Interviewer: The target is a DUF2188 domain-containing protein from Psychrobacter, possibly just one domain of it. Our antibody Fv starts out against a target helix and nearby loops.

Target sequence: MNTKLSGNDLTLAMLERGDEQVWCAVSHKSAEHAMETIINVSSDFIMHIVAFEDGHFLCKEGGRWKYAIPIKKAELTQEEVGL

Starting antibody: VH: QVQLPESGPRLVKPSETLSLTCSVSGESISGSLRAWTWIRQHPGKGLEWIGNIFVSGIDAYSPSLKTRLTISIDTSKNQFYLRLNSATAADTAVYYCARFSYTEDDNGQIVLEDAVWGQGTTVTVSS VL: DIVMTQSPLSLPVTPGEPASISCRSSQSLYSEYRPTSLDWYLQKPGQSPQLLIYLVSKRYSGVPDRFSGSGSGTYFTLKISRVEAEDVGVYYCMQTFNKYPTFGQGTKVEIK

Co-folded model of the target and the binder:
């Protein structure tokens, strides 16, 4: 079970391993929408994710996002973090 | 094969709206991670990025033009559009539509994959 | 806005000899969260621009290996190891870093 994590699952895994915050591109719509903000838009949609609650990522900047995609990735597997 | 012909009036009077259409063939405009882009080139000058739009609704406009500029997309017609209000002689240029496509690399970073340009259409703003 | 400054603006060349074009950005194009998005385009006479190099140094499909790109931070270079007659035209660098994309002013390469 060494599937490489990505997207929301990777953000969750980084929080689970104890990271205090995760740099993420964020979106209410989709992972693709979040990634497109990186192409076109400045840091306005790049947030420090600190928790996950009730299906939403909570950011240090004050807000809730359905999608949070790490912009500085780590290799993690489902086995390593129990996902 | 992807092609991006531009169309619209070649002569625009000052103060009127410059309107162009890019018709997309050989691919669906509905795909994600594609920047549907307008770029212009003034006579004897270099290239100027004007703005783009993603089908998701994310758009970006050149700061010098953003107060007059709208870019929009119609997925049912497989087209995207340029509207530049209050045209002046300074808007005389060859206008290109272009599509930049992006992908996620092995490290999860968003990188350019491909770029396709239209043939360009000349628009003159003159009385 | 990030201003891209190319040098030289005009580059007469003799076929078979090397050529080098530089592009300097008004601020660093380094990002800790994505690769440097610095691209090179060639606009041949009477044609639309075509992609040559992307991500500083990666050759686009079908581009001959005599074209190479390098650089980091604020200074970037396109090199042509042996110029051919078909290489004439205007070369542009373009940045797509976290700001609005901008082009350099262009370098016209022509045969002496």
């Amino acid at each position: 079970m060494n599937t490489k994590l990505s997207g929301n699952d990777l953000t969750l895994a980084m929080l689970e391993r104890g990271d205090e915050q995760v740099w993420c591109a964020v979106s209410h719509k989709s992972a693709e929408h979040a990634m497109e903000t990186i192409i076109n838009v400045s840091s306005d949609f790049i947030m420090h994710i600190v928790a996950f609650e009730d299906g939403h990522f909570l950011c240090k900047e004050g807000g809730r996002w359905k999608y949070a995609i790490p912009i500085k990735k780590a290799e993690l597997t489902q086995e390593e973090v129990g996902l | 094969q992807v092609q991006l012909p531009e169309s619209g009036p070649r002569l625009v009077k000052p103060s009127e709206t410059l309107s162009l259409t890019c018709s997309v063939s050989g691919e669906s405009i509905s795909g994600s991670l594609r920047a549907w882009t307008w770029i212009r080139q003034h006579p004897g000058k270099g290239l100027e990025w004007i703005g783009n739009i993603f089908v998701s609704g994310i758009d970006a406009y050149s700061p010098s033009l953003k107060t007059r500029l709208t870019i929009s997309i119609d997925t049912s017609k497989n087209q995207f559009y340029l509207r530049l209000n209050s045209a002046t002689a300074a808007d005389t240029a060859v206008y290109y539509c272009a599509r930049f496509s992006y992908t996620e690399d092995d490290n999860g970073q968003i990188v350019l994959e491909d770029a396709v340009w239209g043939q360009g259409t000349t628009v003159t703003v003159s009385s | 806005d990030i201003v891209m400054t190319q040098s030289p603006l005009s580059l007469p060349v003799t076929p078979g000899e090397p050529a080098s074009i530089s592009c300097r950005s008004s601020q660093s194009l380094y990002s800790e969260y994505r690769p440097t998005s610095l691209d090179w385009y060639l606009q041949k006479p009477g044609q639309s621009p075509q992609l040559l190099i992307y991500l500083v140094s990666k050759r686009y499909s079908g581009v001959p290996d005599r074209f190479s790109g390098s650089g980091s931070g604020t200074y970037f270079t396109l090199k042509i190891s042996r110029v051919e007659a078909e290489d004439v035209g205007v070369y542009y660098c373009m940045q797509t870093f976290n700001k609005y994309p901008t082009f350099g002013q262009g370098t016209k390469v022509e045969i002496k």

Designer: Every structure and binding outcome here is computed, not measured. Numbering runs sequentially along each chain, without an antibody scheme.

Interviewer: Heavy Y102, in CDR-H3, rests against target I39. Would the Y102V variant outcompete the starting design?

Designer: No, it is predicted to lose, and it finds no reliable pose. Valine probably cannot cover that isoleucine as the ring does. The start remains the current lead.

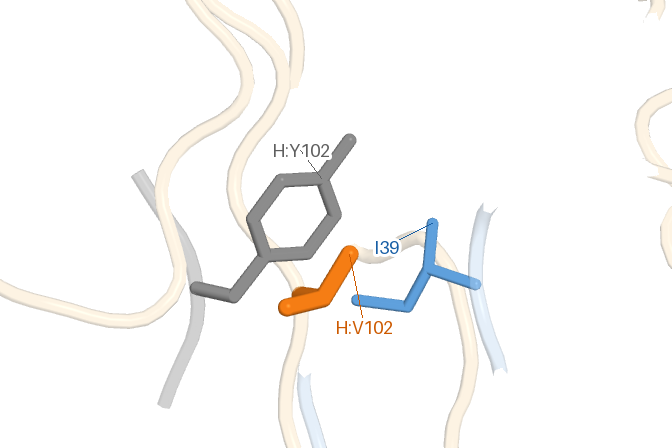
Heavy Y102V beside target I39, with the old side chain gray, the new one orange and target residues blue. Dashes in these pictures mark polar contacts in a single prediction; only those that persist from model to model count as bonds in the text.

Interviewer: Heavy F54, in CDR-H2, touches target E36 and, like heavy Y102, target I39. Is heavy F54Y with Y102D neutral?

Designer: No, it is predicted to be detrimental, and the pose is uncertain. A carboxylate beside hydrophobic target I39 is a likely problem, though the added hydroxyl could also contribute.

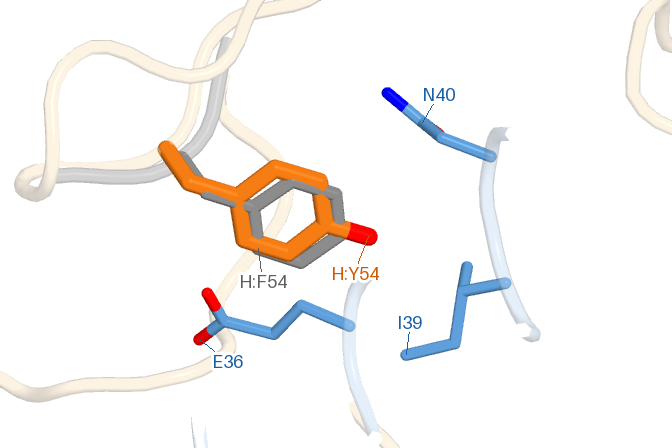
Heavy F54Y laid onto the earlier pose, near target E36, I39 and N40.

Interviewer: Light Y33, in CDR-L1, leans on target I71. Is binding preserved with light Y33F?

Designer: Essentially preserved, in the prediction. Phenylalanine keeps target I71 and adds W23, suggesting that the hydroxyl is dispensable. A tie leaves the current lead unchanged.

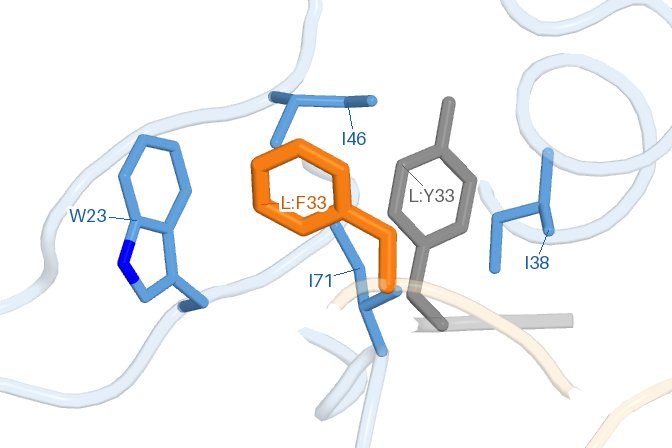
Light Y33F among target W23, I38, I46 and I71.

Interviewer: Heavy S32 contacts target E32, and heavy D59 grazes target N40. Do heavy S32T and D59Q make the antibody stick better?

Designer: No, predicted binding stays roughly where it was. Threonine keeps serine's contact, while glutamine makes no lasting one. A conservative edit and a peripheral one apparently change little.

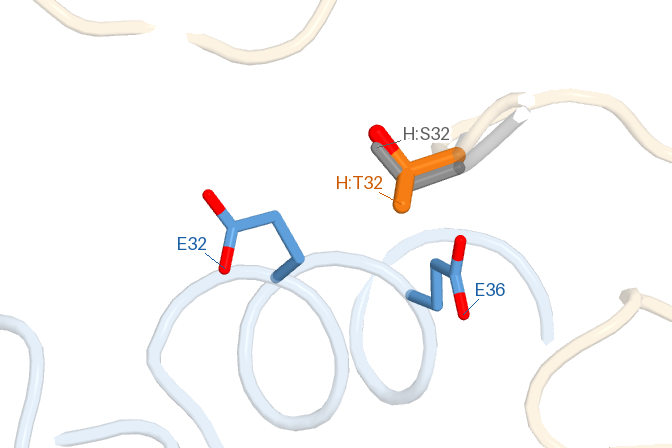
Heavy S32T near target E32 and E36.

Interviewer: Heavy I58 lies against H33, E36 and T37 on the target helix. Would heavy I58H outcompete the current lead?

Designer: Plausibly not; they are modelled as evenly matched. Histidine gives up target H33 but hydrogen-bonds to E36, while heavy L33's backbone hydrogen bond moves from target E36 to E32. The gains and losses may cancel.

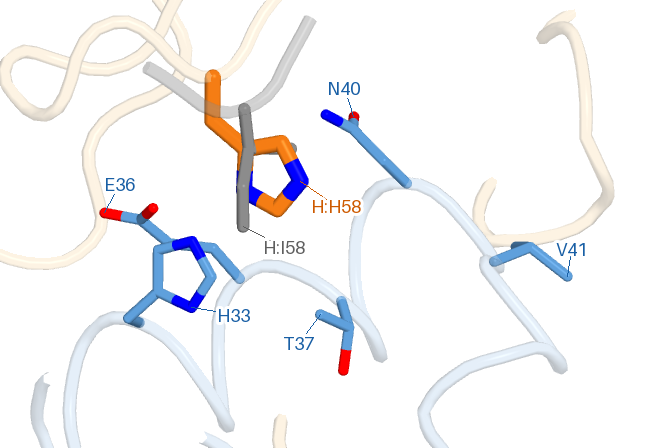
Heavy I58H beside target H33, E36 and T37.

Interviewer: Heavy S56 hydrogen-bonds to target E36 and, through its backbone, to target K29. Is heavy S56G neutral when paired with heavy Y102H, at the target I39 contact?

Designer: No, the pair is predicted to be detrimental, with no dependable pose. Glycine removes a bonding hydroxyl, and histidine offers a smaller, more polar ring. Either could be responsible.

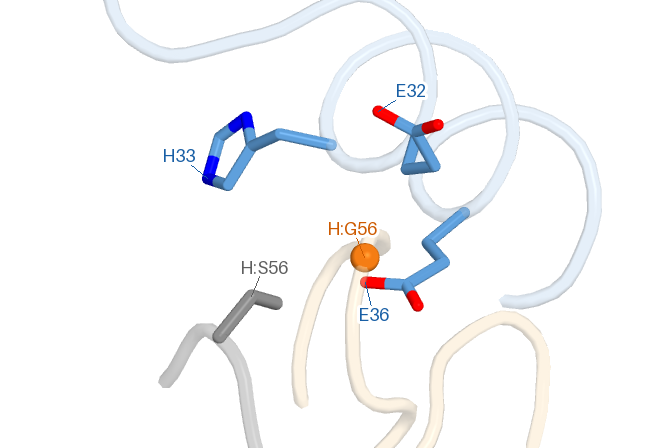
Heavy S56G laid onto the earlier pose, near target E32, H33 and E36.

Interviewer: Heavy G108 makes a backbone hydrogen bond to target K73, and heavy I58 still sits on the helix. Is binding preserved with heavy I58V and G108L?

Designer: Preserved and improved, the prediction says, so this becomes the current lead. The pose shifts. Leucine trades that hydrogen bond for packing against target L10, P70 and I71, and valine touches target H33, E36 and N40. Light E32 gains a backbone-to-backbone hydrogen bond with target A74, and light Y33 meets target S43. Filling a hydrophobic patch is an attractive explanation, but neither edit is tested alone.

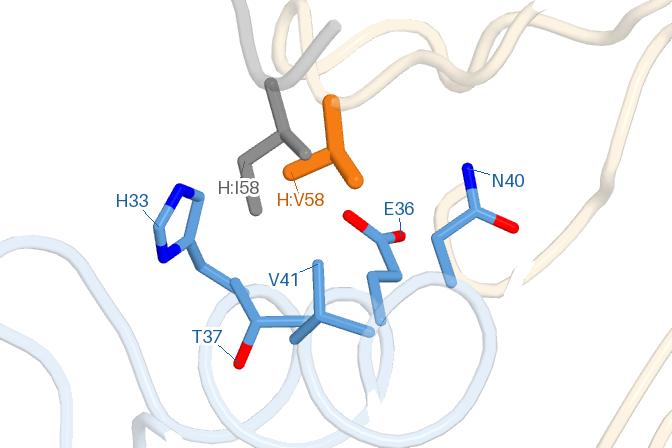
Heavy I58V near target H33, E36, T37 and N40.

Interviewer: Heavy L33 touches target M35 and E36, and heavy Y102 covers target I39. Do heavy L33V and Y102F tighten binding?

Designer: No, computed binding is about the same, so neither is kept. Valine retains those contacts and the backbone bond to target E36, and also touches E32. Phenylalanine still covers target I39, suggesting that the ring matters more than the hydroxyl. Elsewhere, heavy D106 gains a salt bridge to target K4 and light S72 meets target L76, while heavy V58 loses target H33.

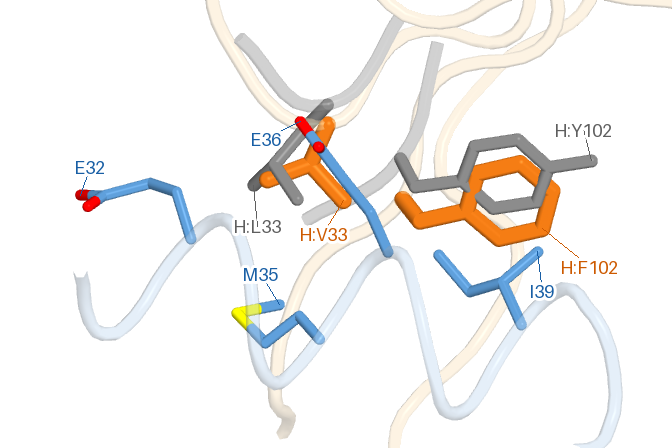
Heavy L33V and Y102F with target E32, M35, E36 and I39.

Interviewer: Heavy E104, originally paired with target K73, now lies against target M35. Would heavy E104L outcompete the current lead?

Designer: Yes, it is predicted to, and it takes over. Leucine keeps the methionine contact, where a nonpolar side chain probably fits better than a charge. Heavy D106 also gains the salt bridge to target K4, and heavy L108 packs against target K72.

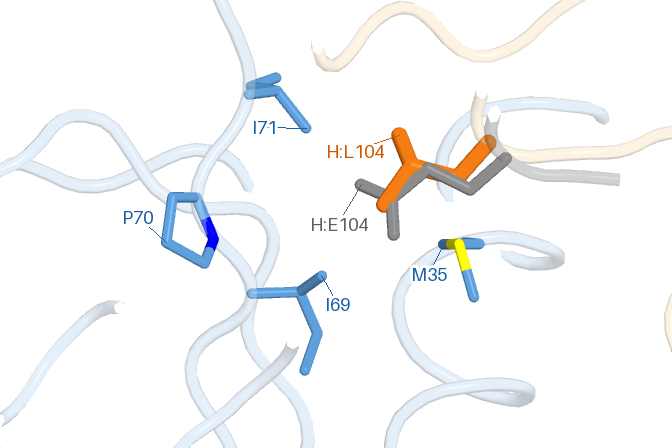
Heavy E104L near target M35, I69, P70 and I71.

Interviewer: Heavy N52 hydrogen-bonds to target N40. Heavy L108 nestles among target L10, P70, I71 and K72, pairing backbones with K72. Is heavy N52L with L108Y neutral?

Designer: No, it is predicted to be severely detrimental, and no trustworthy pose emerges. Leucine cannot make asparagine's hydrogen bond, and tyrosine may be too bulky for the patch. Their effects cannot be separated.

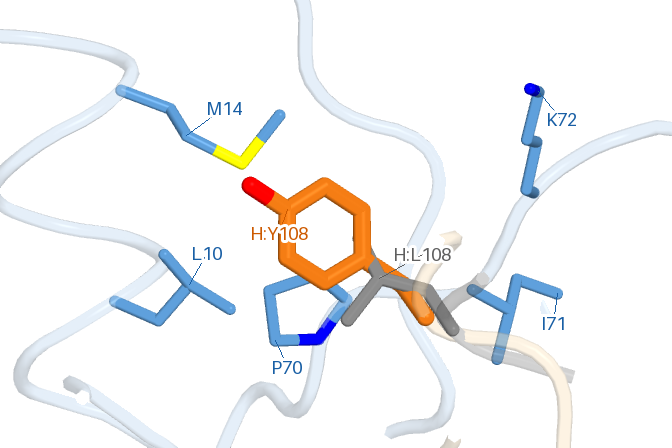
Heavy L108Y among target L10, M14, P70, I71 and K72.

Interviewer: Take heavy L108V, in that same patch, with light S57D, where serine touches target E79. Is binding preserved?

Designer: No, predicted binding is greatly reduced. Valine leaves the patch for target S6, and aspartate has no stable contact. The links to target K4, S43 and A74 disappear, although light Y33 and R34 regain their starting contacts. Valine may be too short, and target E79 may repel aspartate.

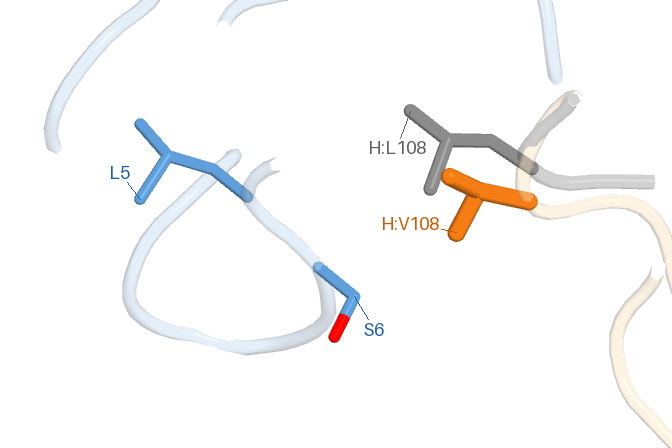
Heavy L108V near target L5 and S6, with the old binder laid onto the new pose.

Interviewer: Heavy L33 lies against target E32, M35 and E36, and heavy L108 occupies its patch. Do heavy L33K and L108M improve the grip?

Designer: No, modelled binding is far worse. Lysine keeps only the backbone bond to target E36. Methionine holds target I71 and the backbone bond to K72 but loses the other packing, and the salt bridge to target K4 goes. Lost packing at either position could explain it.

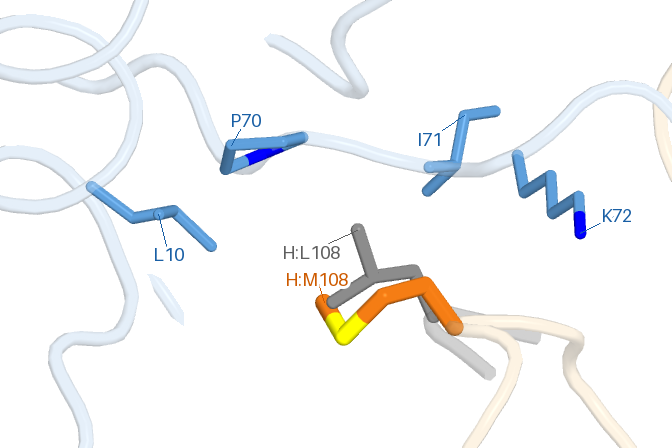
Heavy L108M beside target L10, P70, I71 and K72.

Interviewer: Heavy Y102 meets target I39, and heavy D106 pairs with target K4. Would heavy Y102K with D106Y outcompete the current lead?

Designer: No, it is expected to lose badly, and its pose is unresolved. Placing a charge against isoleucine and removing a salt-bridging carboxylate are both plausible costs.

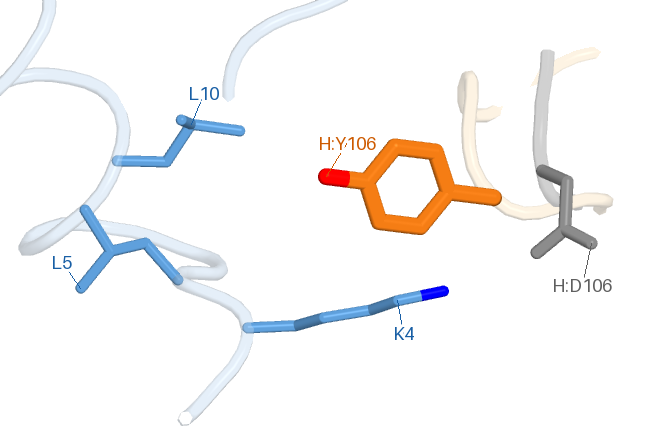
Heavy D106Y near target K4, L5 and L10.

Interviewer: Light Y30 just brushes target A74, while light F97, in CDR-L3, has no consistent target contact. Is light Y30F with F97S neutral?

Designer: No, it is predicted to be beneficial, and both edits join the current lead. Light F30 settles against target A74, E75 and L76, perhaps more easily without a hydroxyl. Heavy Q109 reaches target K72, and light S72, in the framework, hydrogen-bonds to target E79's backbone. Light S97 makes no steady contact, but could help indirectly.

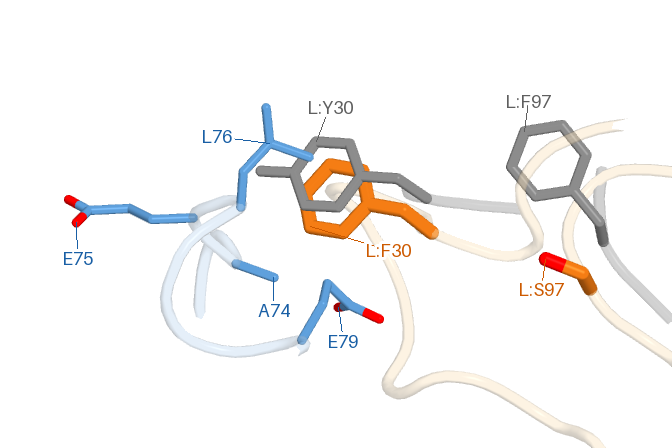
Light Y30F and F97S with target A74, E75, L76 and E79.

Interviewer: Light Y33 now touches target W23, S42, S43 and I46. Is binding preserved with light Y33F in this setting?

Designer: Yes, essentially preserved in the prediction, so tyrosine stays. Phenylalanine exchanges the serines for target I71 and K73. Light E32 gains a salt bridge to target K73, while heavy L108 loses target L10. Either ring seems to suit this surface.

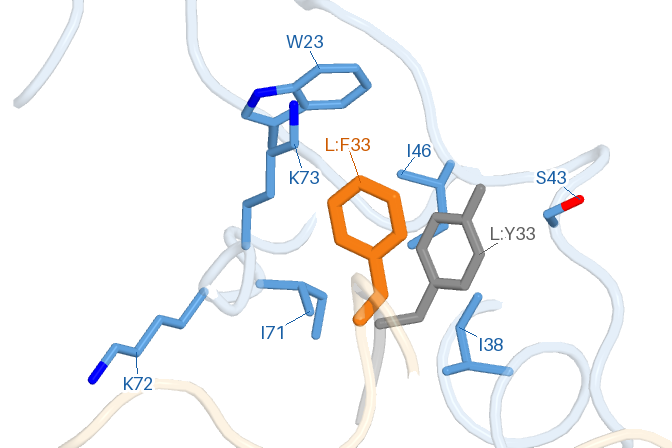
Light Y33F among target W23, S43, I46, I71 and K73.

Interviewer: Heavy S32 contacts target E32, and light R34 rests on target I38. Do heavy S32R and light R34W make it stick better?

Designer: No, predicted binding is much worse. Arginine touches target E32 without a salt bridge, and tryptophan covers target I38 and I46. The light chain gains contacts at target E79 and E80, but light F30 loses target A74 and E75, and heavy Q109 loses target K72. The extra bulk may unsettle neighbouring loops, though the contacts don't clearly explain so large a drop.

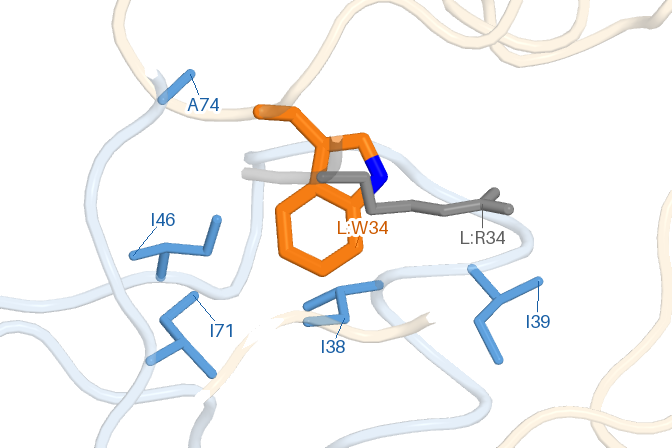
Light R34W near target I38, I39, I46, I71 and A74.

Interviewer: Which design comes out best overall?

Designer: The one carrying heavy I58V, E104L and G108L with light Y30F and F97S. It is predicted to bind far better than the start, with moderate confidence in the modelled interface.

Final antibody: VH: QVQLPESGPRLVKPSETLSLTCSVSGESISGSLRAWTWIRQHPGKGLEWIGNIFVSGVDAYSPSLKTRLTISIDTSKNQFYLRLNSATAADTAVYYCARFSYTLDDNLQIVLEDAVWGQGTTVTVSS VL: DIVMTQSPLSLPVTPGEPASISCRSSQSLFSEYRPTSLDWYLQKPGQSPQLLIYLVSKRYSGVPDRFSGSGSGTYFTLKISRVEAEDVGVYYCMQTSNKYPTFGQGTKVEIK

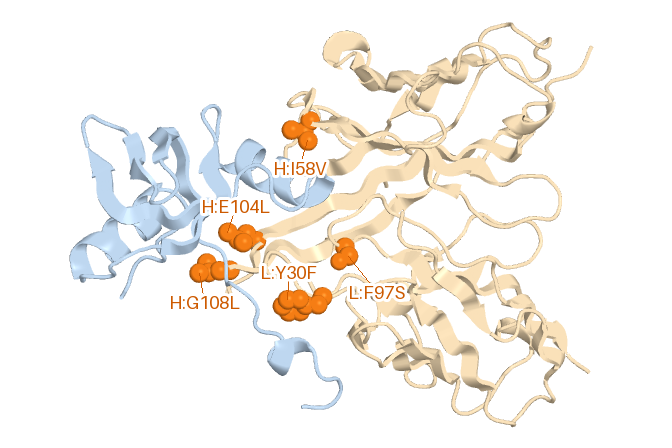
The final complex, with the target pale blue, the binder pale orange and changed side chains as orange spheres.

Interviewer: What does this target want from a binder?

Designer: The predictions favor nonpolar cover for target M35, I38 and I39, supplied largely by heavy L33, F54, Y102, L104 and I110. Heavy 102 appears to need tyrosine or phenylalanine, and leucine beats glutamate at heavy 104. They also favor designs with heavy L108 against target L10, P70 and I71, and light F30 along target A74 to L76, though both inferences rest on paired edits. Light 33 accepts tyrosine or phenylalanine.

Around that packing, the favored design keeps polar partners: heavy N52 for target N40, heavy S56 for target E36, and heavy D106 for target K4. The predictions argue against valine at heavy 102. Less certainly, because the edits come in pairs, they discourage charge at heavy 33 or 102, replacing heavy L108, an acid facing target E79, and extra bulk at heavy 32 and light 34.